# Design review: a nanobody against a Bacteroides HNH motif protein

The starting design was a 125-residue nanobody modelled against a Bacteroides protein containing the HNH endonuclease signature motif.

Target: MPFINKLPKKARKYTNDEKRKARQKIYNSSKWKQLRIAKLQQQPLCEECLKSDKITSAEHVHHSKSFMRANSEIELLDLAYNYSNLMSLCAECHNRLHREMKQKK

Starting nanobody: EVQLLESGGGLVQPGGSLRLSCAASGFTFSSYFMSWVRQAPGKGPEWVSGIQATSGNTFYARSVKGRFTISRDNSKNTLYLQMNSLRAEDTAVYYCARPGAGVRGSTLEELYDYRGQGTLVTVSS

In silico complex, binder last:
């Protein structure tokens, strides 16, 4: 009898609970903490306020593309730790953008 | 020890040009957003321009956009401000500034914990 070649079983990776645990692991990592510090050193001004020529200090580092929408672990880590996917935001803009993203779910 | 040394100020007629320089030492210059801030006599500080460390993206206050150009040379640890079409209202002491870590407020003083002694620019007939 010929062998049956089975494909990898990972067709869909992330449940809501797995996404929550991955998010916590990312934000608790030393890699994230170092990346956040580096981003704020390179861009200390709120990037949303800058679009309106308003100068406001940033307090948060925001992922432009959510890593919670990733379809694989490789994609998740790339979205989470990619410097080009980070925005510096003041508290007001950070809260506003989060409200807008939740309303579009 | 962080040091920032501004130079290139002077007296210039309206419409003239000046180029400011800032020599940086005591920190990894290439890793920091850098700014020019100015303070006219009797006024509070005004943010003028900033430049990102890696991308080199530049930012300008509306009052100077189109007339001033910020640049940096990371190999020389030097920040520049080319000022063209100077006006009397540009008269001020100009400071080279680096942001502090862990920014907590929105005032310009809180953003710029490190700055030099300044260089005076006087625009007058």
């Amino acid at each position: 009898m010929p062998f049956i070649n089975k494909l990898p079983k990972k067709a869909r990776k992330y449940t809501n609970d797995e996404k929550r645990k991955a998010r916590q692991k990312i934000y608790n990592s030393s890699k994230w903490k170092q990346l956040r510090i580096a981003k704020l050193q390179q861009q200390p001004l709120c990037e949303e306020c800058l679009k309106s020529d308003k100068i406001t200090s940033a307090e948060h580092v925001h992922h432009s593309k959510s890593f919670m929408r990733a379809n694989s672990e490789i994609e998740l880590l790339d979205l989470a730790y990619n410097y080009s996917n980070l925005m510096s935001l003041c508290a007001e803009c950070h809260n506003r953008l989060h409200r807008e993203m939740k309303q579009k779910k | 020890e962080v040091q920032l040394l501004e130079s290139g100020g002077g007296l210039v007629q309206p419409g003239g040009s000046l180029r400011l320089s800032c020599a940086a030492s005591g920190f990894t210059f290439s890793s920091y957003f850098m700014s020019w801030v100015r303070q006219a006599p009797g006024k509070g500080p005004e943010w003028v321009s900033g430049i990102q460390a890696t991308s080199g993206n530049t930012f300008y206050a509306r009052s100077v956009k189109g007339r001033f150009t910020i640049s940096r040379d990371n190999s020389k640890n030097t920040l520049y401000l080319q000022m063209n079409s100077l006006r009397a209202e540009d008269t001020a002491v100009y400071y080279c500034a680096r942001p502090g870590a862990g920014v907590r407020g929105s005032t310009l003083e809180e953003l710029y914990d490190y700055r030099g002694q300044g260089t005076l620019v006087t625009v007058s007939s």

In sequential numbering, CDR1's Phe33 lay across target Gln42, Gln43, Pro44 and Leu45, where a helix runs into a loop. Its backbone hydrogen-bonded to target Gln41, which binder Tyr32 also touched. CDR2 met target Gln42 and Leu50, and CDR3 reached Pro44 and Ser57. From the framework, Trp47 covered target Leu45 and Ile55, while Arg62 and Lys65 formed salt bridges with target Asp53.

All structures and effects on binding were computed rather than measured.

## 1. Phenylalanine 33 to glutamate

With phenylalanine 33 changed to glutamate, the nanobody was predicted to bind less tightly than the start. It could not be placed reliably. A charged carboxylate probably substituted poorly for a ring against target Pro44 and Leu45.

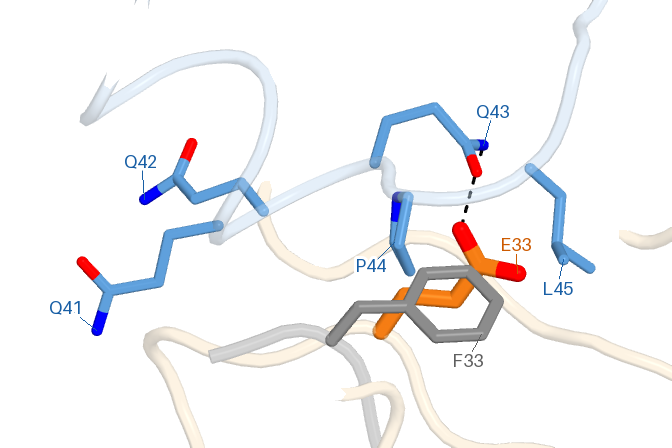
Binder Phe33 (gray) to glutamate (orange), with target Gln41 through Leu45 (blue). In every panel, a dashed line is a polar contact in that particular model; the text goes by what most predictions agree on, which may be fewer bonds.

## 2. Tyrosine 32 to glycine, phenylalanine 33 to leucine

The candidate combining tyrosine 32 to glycine with phenylalanine 33 to leucine had weaker predicted binding than the start. Both rings facing target Gln41 through Leu45 were gone and no dependable pose emerged, leaving each mutation's share unknown.

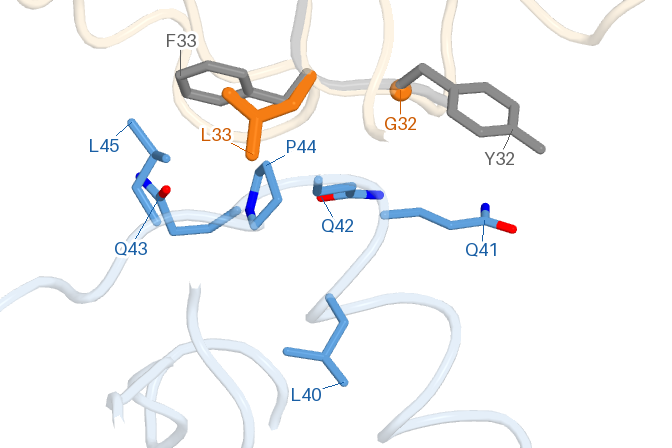
Binder Gly32 and Leu33 laid onto the earlier pose, beside target Leu40 through Leu45.

## 3. Phenylalanine 33 to tryptophan

Phenylalanine 33 to tryptophan was computed to reduce affinity. The pose was uncertain, but aromatic character alone seemed insufficient: the larger indole may not fit where the phenyl ring lay.

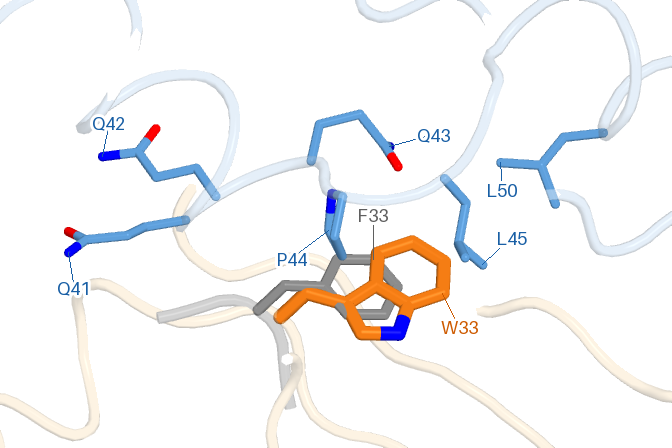
Binder Phe33 to tryptophan, with target Gln41 through Leu45 and Leu50.

## 4. Phenylalanine 33 to threonine

Predicted binding after phenylalanine 33 to threonine was weaker. The model gave no trustworthy placement; threonine was probably too short to span target Gln42 through Leu45.

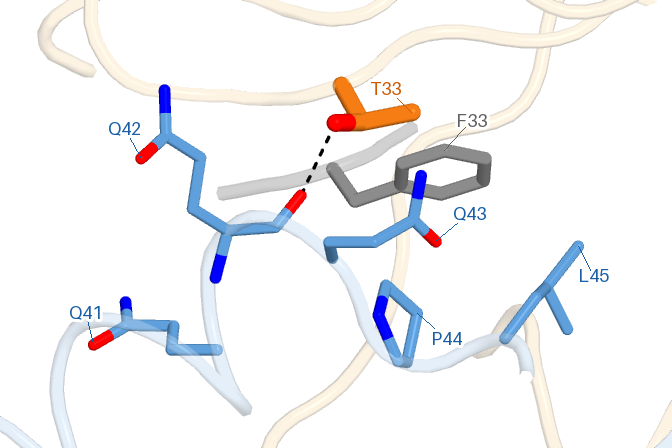
Binder Phe33 to threonine, with target Gln41 through Leu45.

## 5. Tyrosine 32 to serine, phenylalanine 33 to leucine

For tyrosine 32 to serine with phenylalanine 33 to leucine, the prediction was weakened binding. As in candidate 2, removing both rings left the pose unresolved, and leucine's own effect could not be separated.

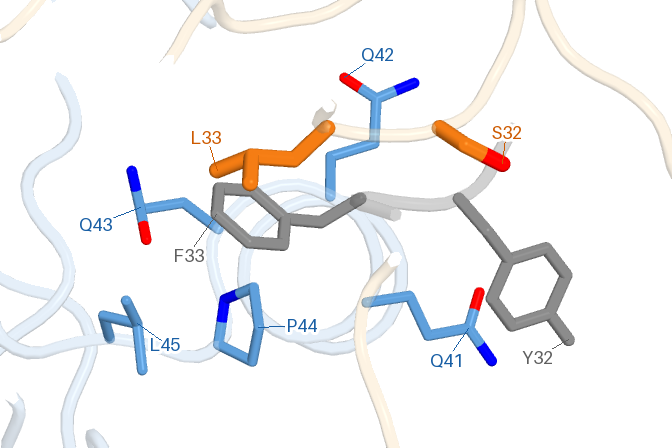
Binder Tyr32 to serine and Phe33 to leucine, with target Gln41 through Leu45.

## 6. Phenylalanine 33 to serine, glutamine 52 to leucine

With phenylalanine 33 to serine and glutamine 52 to leucine, the nanobody was expected to bind less tightly. Gln52 had only grazed target Gln42 and Gln43, so the lost ring was the likelier cause, though no reliable structure supported that inference.

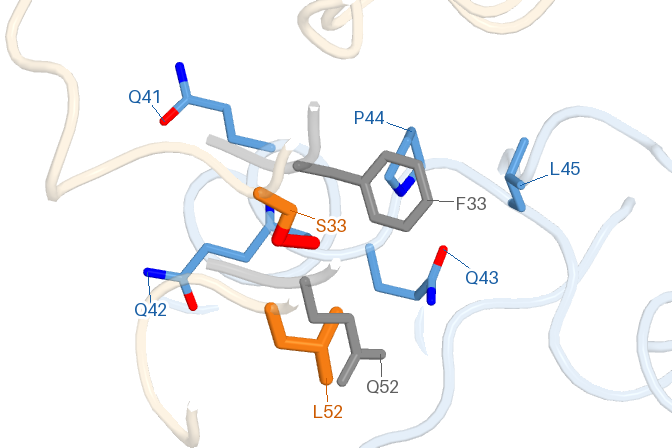
Binder Phe33 to serine and Gln52 to leucine, with target Gln41 through Leu45.

## 7. Phenylalanine 33 to isoleucine

The phenylalanine 33 to isoleucine candidate bound less tightly in the model, so the start remained the current lead. Its placement was doubtful. A branched hydrophobic group apparently could not replace the flat ring.

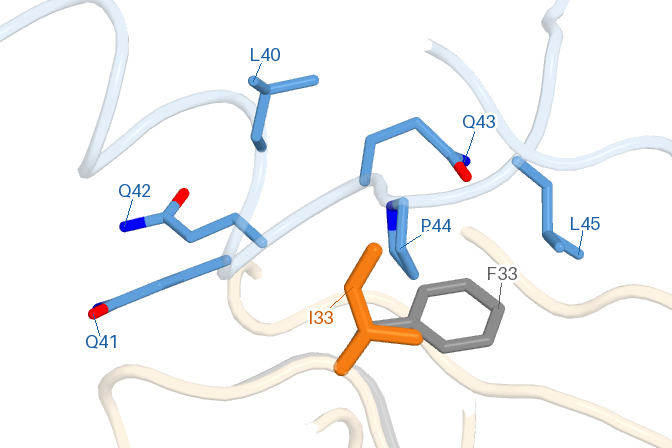
Binder Phe33 to isoleucine laid onto the earlier pose, beside target Leu40 through Leu45.

## 8. Glutamine 52 to glutamate

Glutamine 52 to glutamate was predicted to enhance affinity greatly, and this candidate became the current lead. Where glutamine had skimmed target Gln42 and Gln43, glutamate rested against both, formed a salt bridge with Lys39 and hydrogen-bonded to Tyr83. The two side chains are similar in size, so charge pairing probably drove the gain, despite the nearby negative charge of target Glu47.

The pose also shifted. Binder Trp47, Ser55 and Phe59 gained contacts with target Leu50, Tyr83 and Glu47, respectively. Binder Tyr32 lost its contact with target Gln41, and Phe33 lost both its backbone bond there and its contact with Gln42.

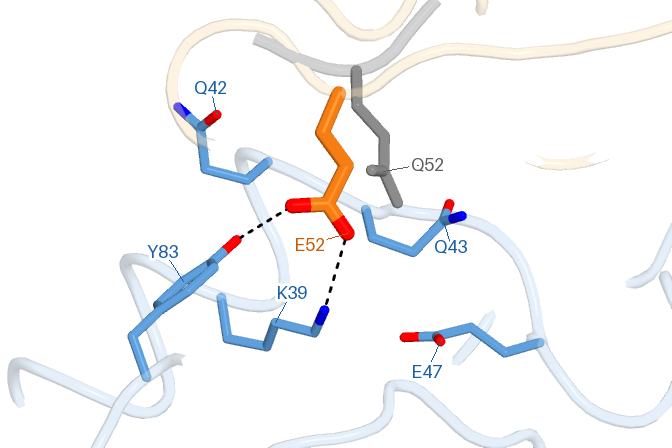
Binder Gln52 to glutamate, with target Lys39, Gln42, Gln43, Glu47 and Tyr83.

## 9. Proline 99 to phenylalanine

Modelled binding after proline 99 to phenylalanine was stronger, and the mutation was kept. Proline had touched target Pro44; phenylalanine instead met Leu45, plausibly burying more nonpolar surface. Binder Phe33 regained target Gln42, and backbone hydrogen bonding to target Ser57 passed from binder Gly105 to Val103.

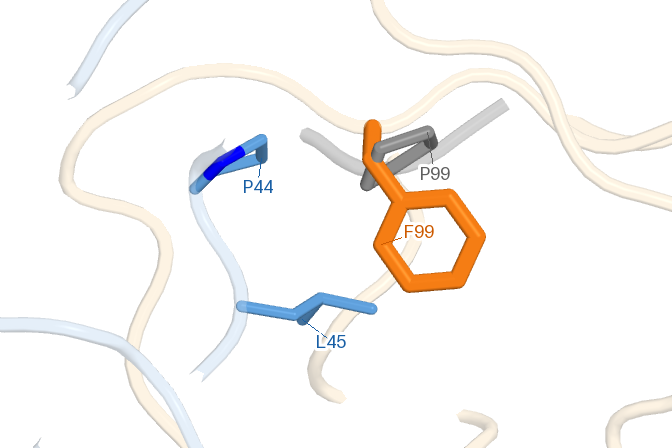
Binder Pro99 to phenylalanine, with target Pro44 and Leu45.

## 10. Phenylalanine 33 to tyrosine, glycine 100 to serine

For phenylalanine 33 to tyrosine with glycine 100 to serine, the prediction was improved binding, and both entered the current lead. Tyr33 preserved the ring's contacts with target Gln42 through Leu45 and added a hydrogen bond to Gln43. Ser100, like glycine, only brushed target Pro44. Tyrosine's hydroxyl offered a plausible explanation, but neither mutation was tested alone.

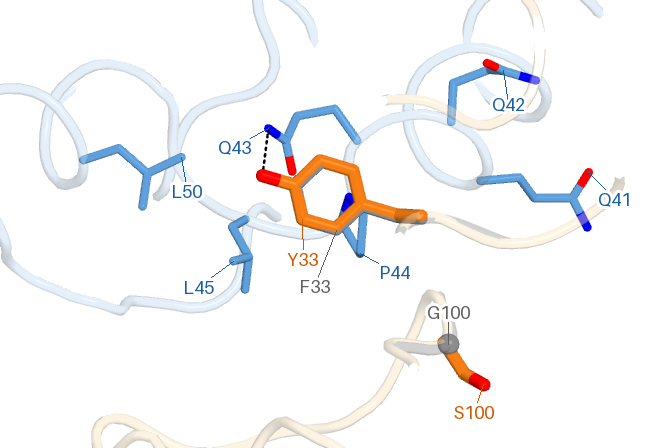
Binder Phe33 to tyrosine and Gly100 to serine, with target Gln41 through Leu45 and Leu50.

## 11. Alanine 53 to serine

With alanine 53 changed to serine, the nanobody was predicted to bind about as tightly, so the lead stood. Position 53 lost its backbone hydrogen bond to target Gln42 while binder Ser55 gained one, perhaps an even exchange.

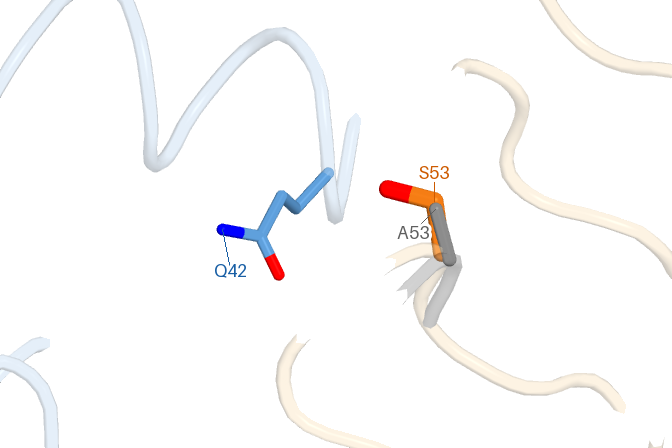
Binder Ala53 to serine, with target Gln42.

## 12. Serine 100 to valine, glycine 105 to isoleucine

The candidate pairing serine 100 to valine with glycine 105 to isoleucine had far weaker computed binding than the current lead. Val100 stayed peripheral, while Ile105 pressed against target Ser57, which glycine had scarcely reached. Binder Glu52 lost its salt bridge to target Lys39, and binder Tyr33 its hydrogen bond to target Gln43. New contacts, including a salt bridge from binder Lys65 to target Asp53, apparently could not compensate.

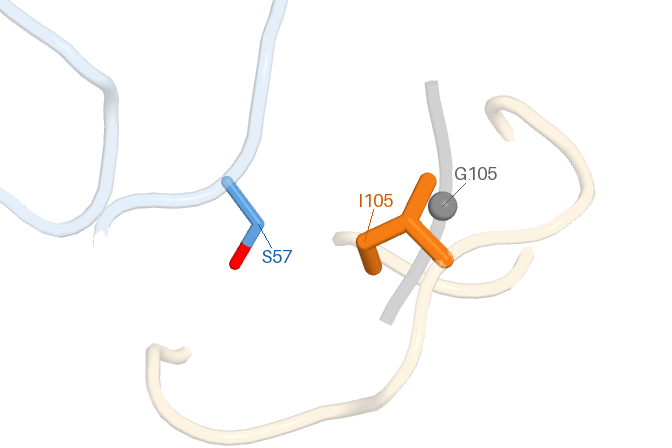
Binder Gly105 to isoleucine, with target Ser57.

## 13. Glycine 105 to leucine

Glycine 105 to leucine was computed to reduce affinity sharply. Leucine found no stable partner, and binder Tyr33 lost its hydrogen bond to target Gln43, although binder Arg104 gained a salt bridge with target Glu59. Glycine's small size or backbone freedom may help CDR3 sit properly.

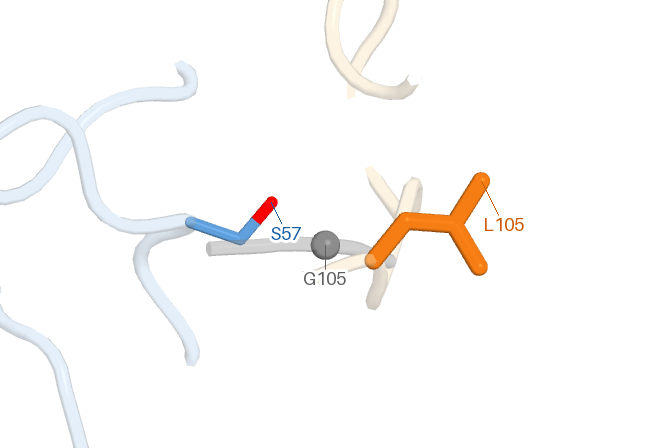
Binder Gly105 to leucine, with target Ser57.

## 14. Tyrosine 33 to arginine, glycine 105 to glutamate

Predicted binding after tyrosine 33 to arginine and glycine 105 to glutamate was far weaker. No credible pose emerged. Charged side chains replaced both the central ring and the CDR3 glycine, and either could have contributed.

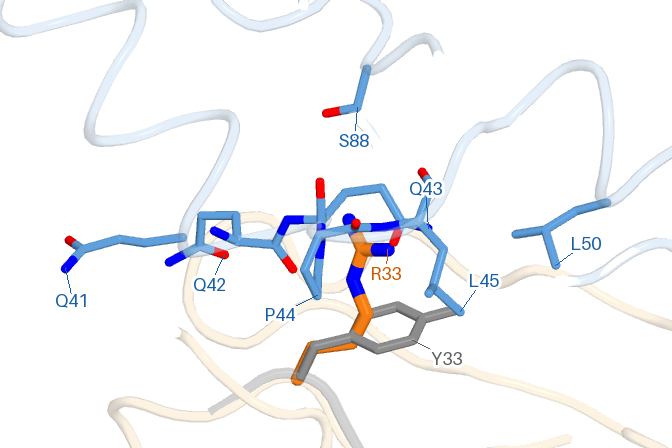
Binder Tyr33 to arginine laid onto the earlier pose, beside target Gln41 through Leu45, Leu50 and Ser88.

## 15. Phenylalanine 59 to tyrosine

For phenylalanine 59 to tyrosine, the prediction was essentially unchanged binding, and phenylalanine was retained. Both rings lay against target Gln43, Glu47 and Leu50, and the added hydroxyl made no new hydrogen bond to the target.

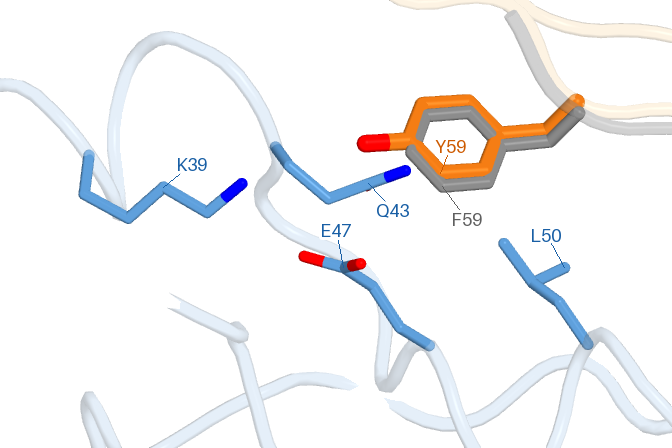
Binder Phe59 to tyrosine, with target Lys39, Gln43, Glu47 and Leu50.

## 16. Phenylalanine 99 to isoleucine

With phenylalanine 99 changed to isoleucine, the nanobody was expected to bind about as tightly, leaving the lead unchanged. Isoleucine touched target Pro44 as well as Leu45, suggesting that nonpolar bulk sufficed here. Binder Val103 lost its bond to target Ser57, while binder Ser55 and Arg104 gained links to target Gln42 and Glu59, respectively.

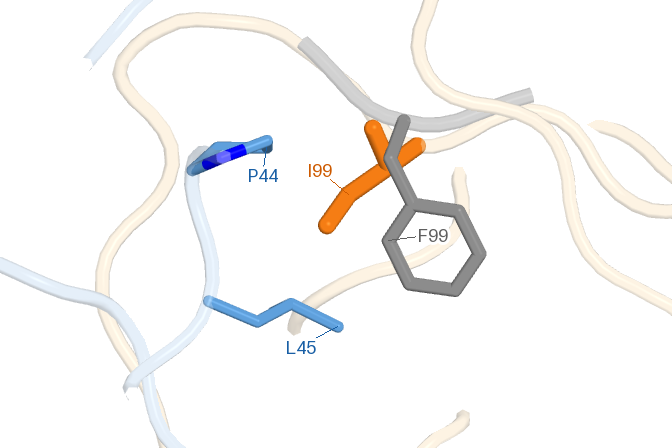
Binder Phe99 to isoleucine, with target Pro44 and Leu45.

## 17. Leucine 111 to serine

The leucine 111 to serine candidate was predicted to bind less tightly than the current lead. Leucine had nestled against target Ile55 and Thr56, whereas small, polar serine hardly reached Ile55, probably sacrificing hydrophobic burial.

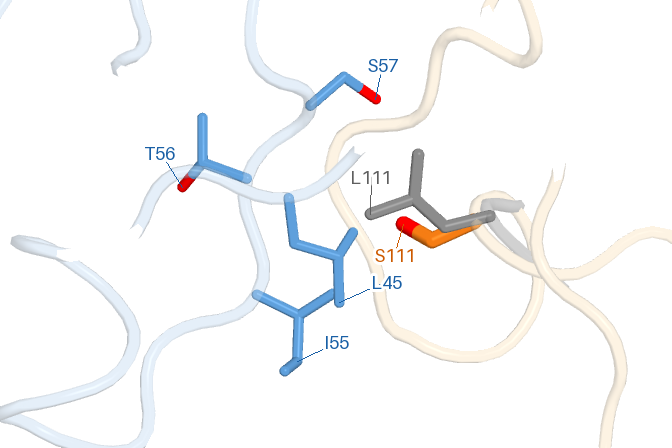
Binder Leu111 to serine, with target Leu45 and Ile55 through Ser57.

## 18. Glycine 105 to glutamine

Glycine 105 to glutamine lowered computed affinity. Both residues made only glancing contact with target Ser57, so the contacts did not explain the loss.

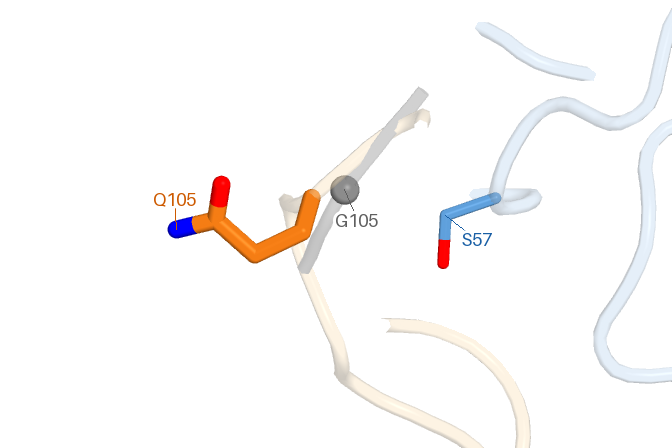
Binder Gly105 to glutamine, with target Ser57.

## 19. Threonine 54 to glycine, alanine 101 to glycine

Modelled binding after threonine 54 to glycine and alanine 101 to glycine was weaker. Position 54 kept its backbone hydrogen bond to target Gln42 but lost the side-chain one, and position 101 lost contact with target Gln41. Binder Tyr33 and Ala53 also lost hydrogen bonds, which new polar contacts from binder Ser55 and Arg104 apparently did not offset. Neither mutation could be blamed alone.

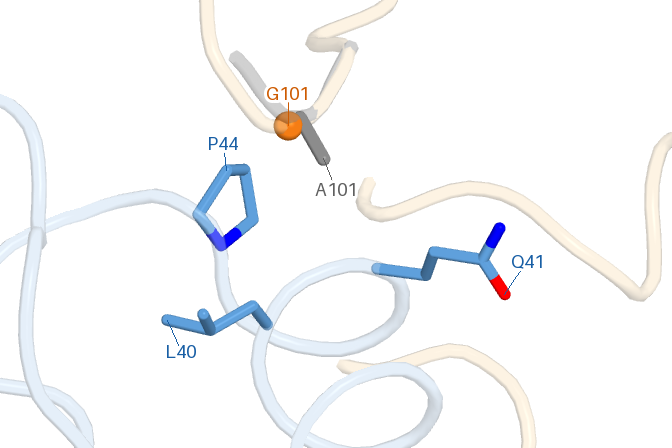
Binder Ala101 to glycine, with target Leu40, Gln41 and Pro44.

## The best design and what the target favored

Candidate 10 ranked best, with predicted binding far stronger than the start's. It carried four mutations, giving Tyr33, Glu52, Phe99 and Ser100.

Final nanobody: EVQLLESGGGLVQPGGSLRLSCAASGFTFSSYYMSWVRQAPGKGPEWVSGIEATSGNTFYARSVKGRFTISRDNSKNTLYLQMNSLRAEDTAVYYCARFSAGVRGSTLEELYDYRGQGTLVTVSS

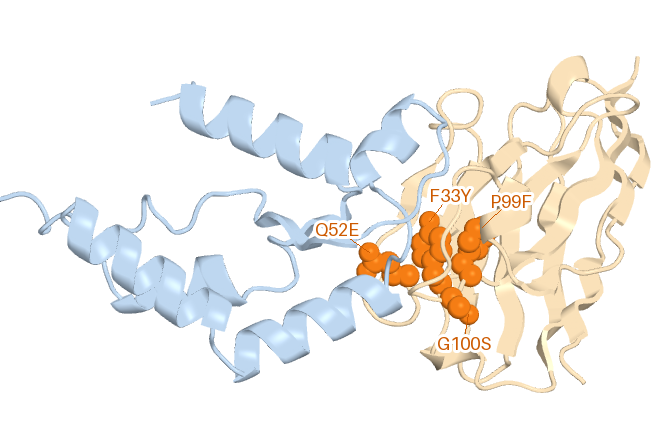
The final complex, with the target pale blue, the binder pale orange and side chains that differ from the start as orange spheres.

The predictions favored a six-membered aromatic ring at binder position 33 across target Gln42 through Leu45, with tyrosine in the best design, and glutamate at 52 facing target Lys39 and Tyr83. They also favored nonpolar bulk against the target's loops: phenylalanine or isoleucine at 99 for Leu45, and leucine at 111 for Ile55. Binder position 59 accepted phenylalanine or tyrosine, and 53 alanine or serine. Framework Trp47 and Arg62 supported the modelled interface but were never varied.

The predictions argued against aliphatic, small polar, charged or oversized replacements for the binder's ring at 33, and against trimming its Thr54 and Ala101 together. They also favored keeping binder Gly105: it made little direct contact in the best design, yet every candidate that replaced it fared worse.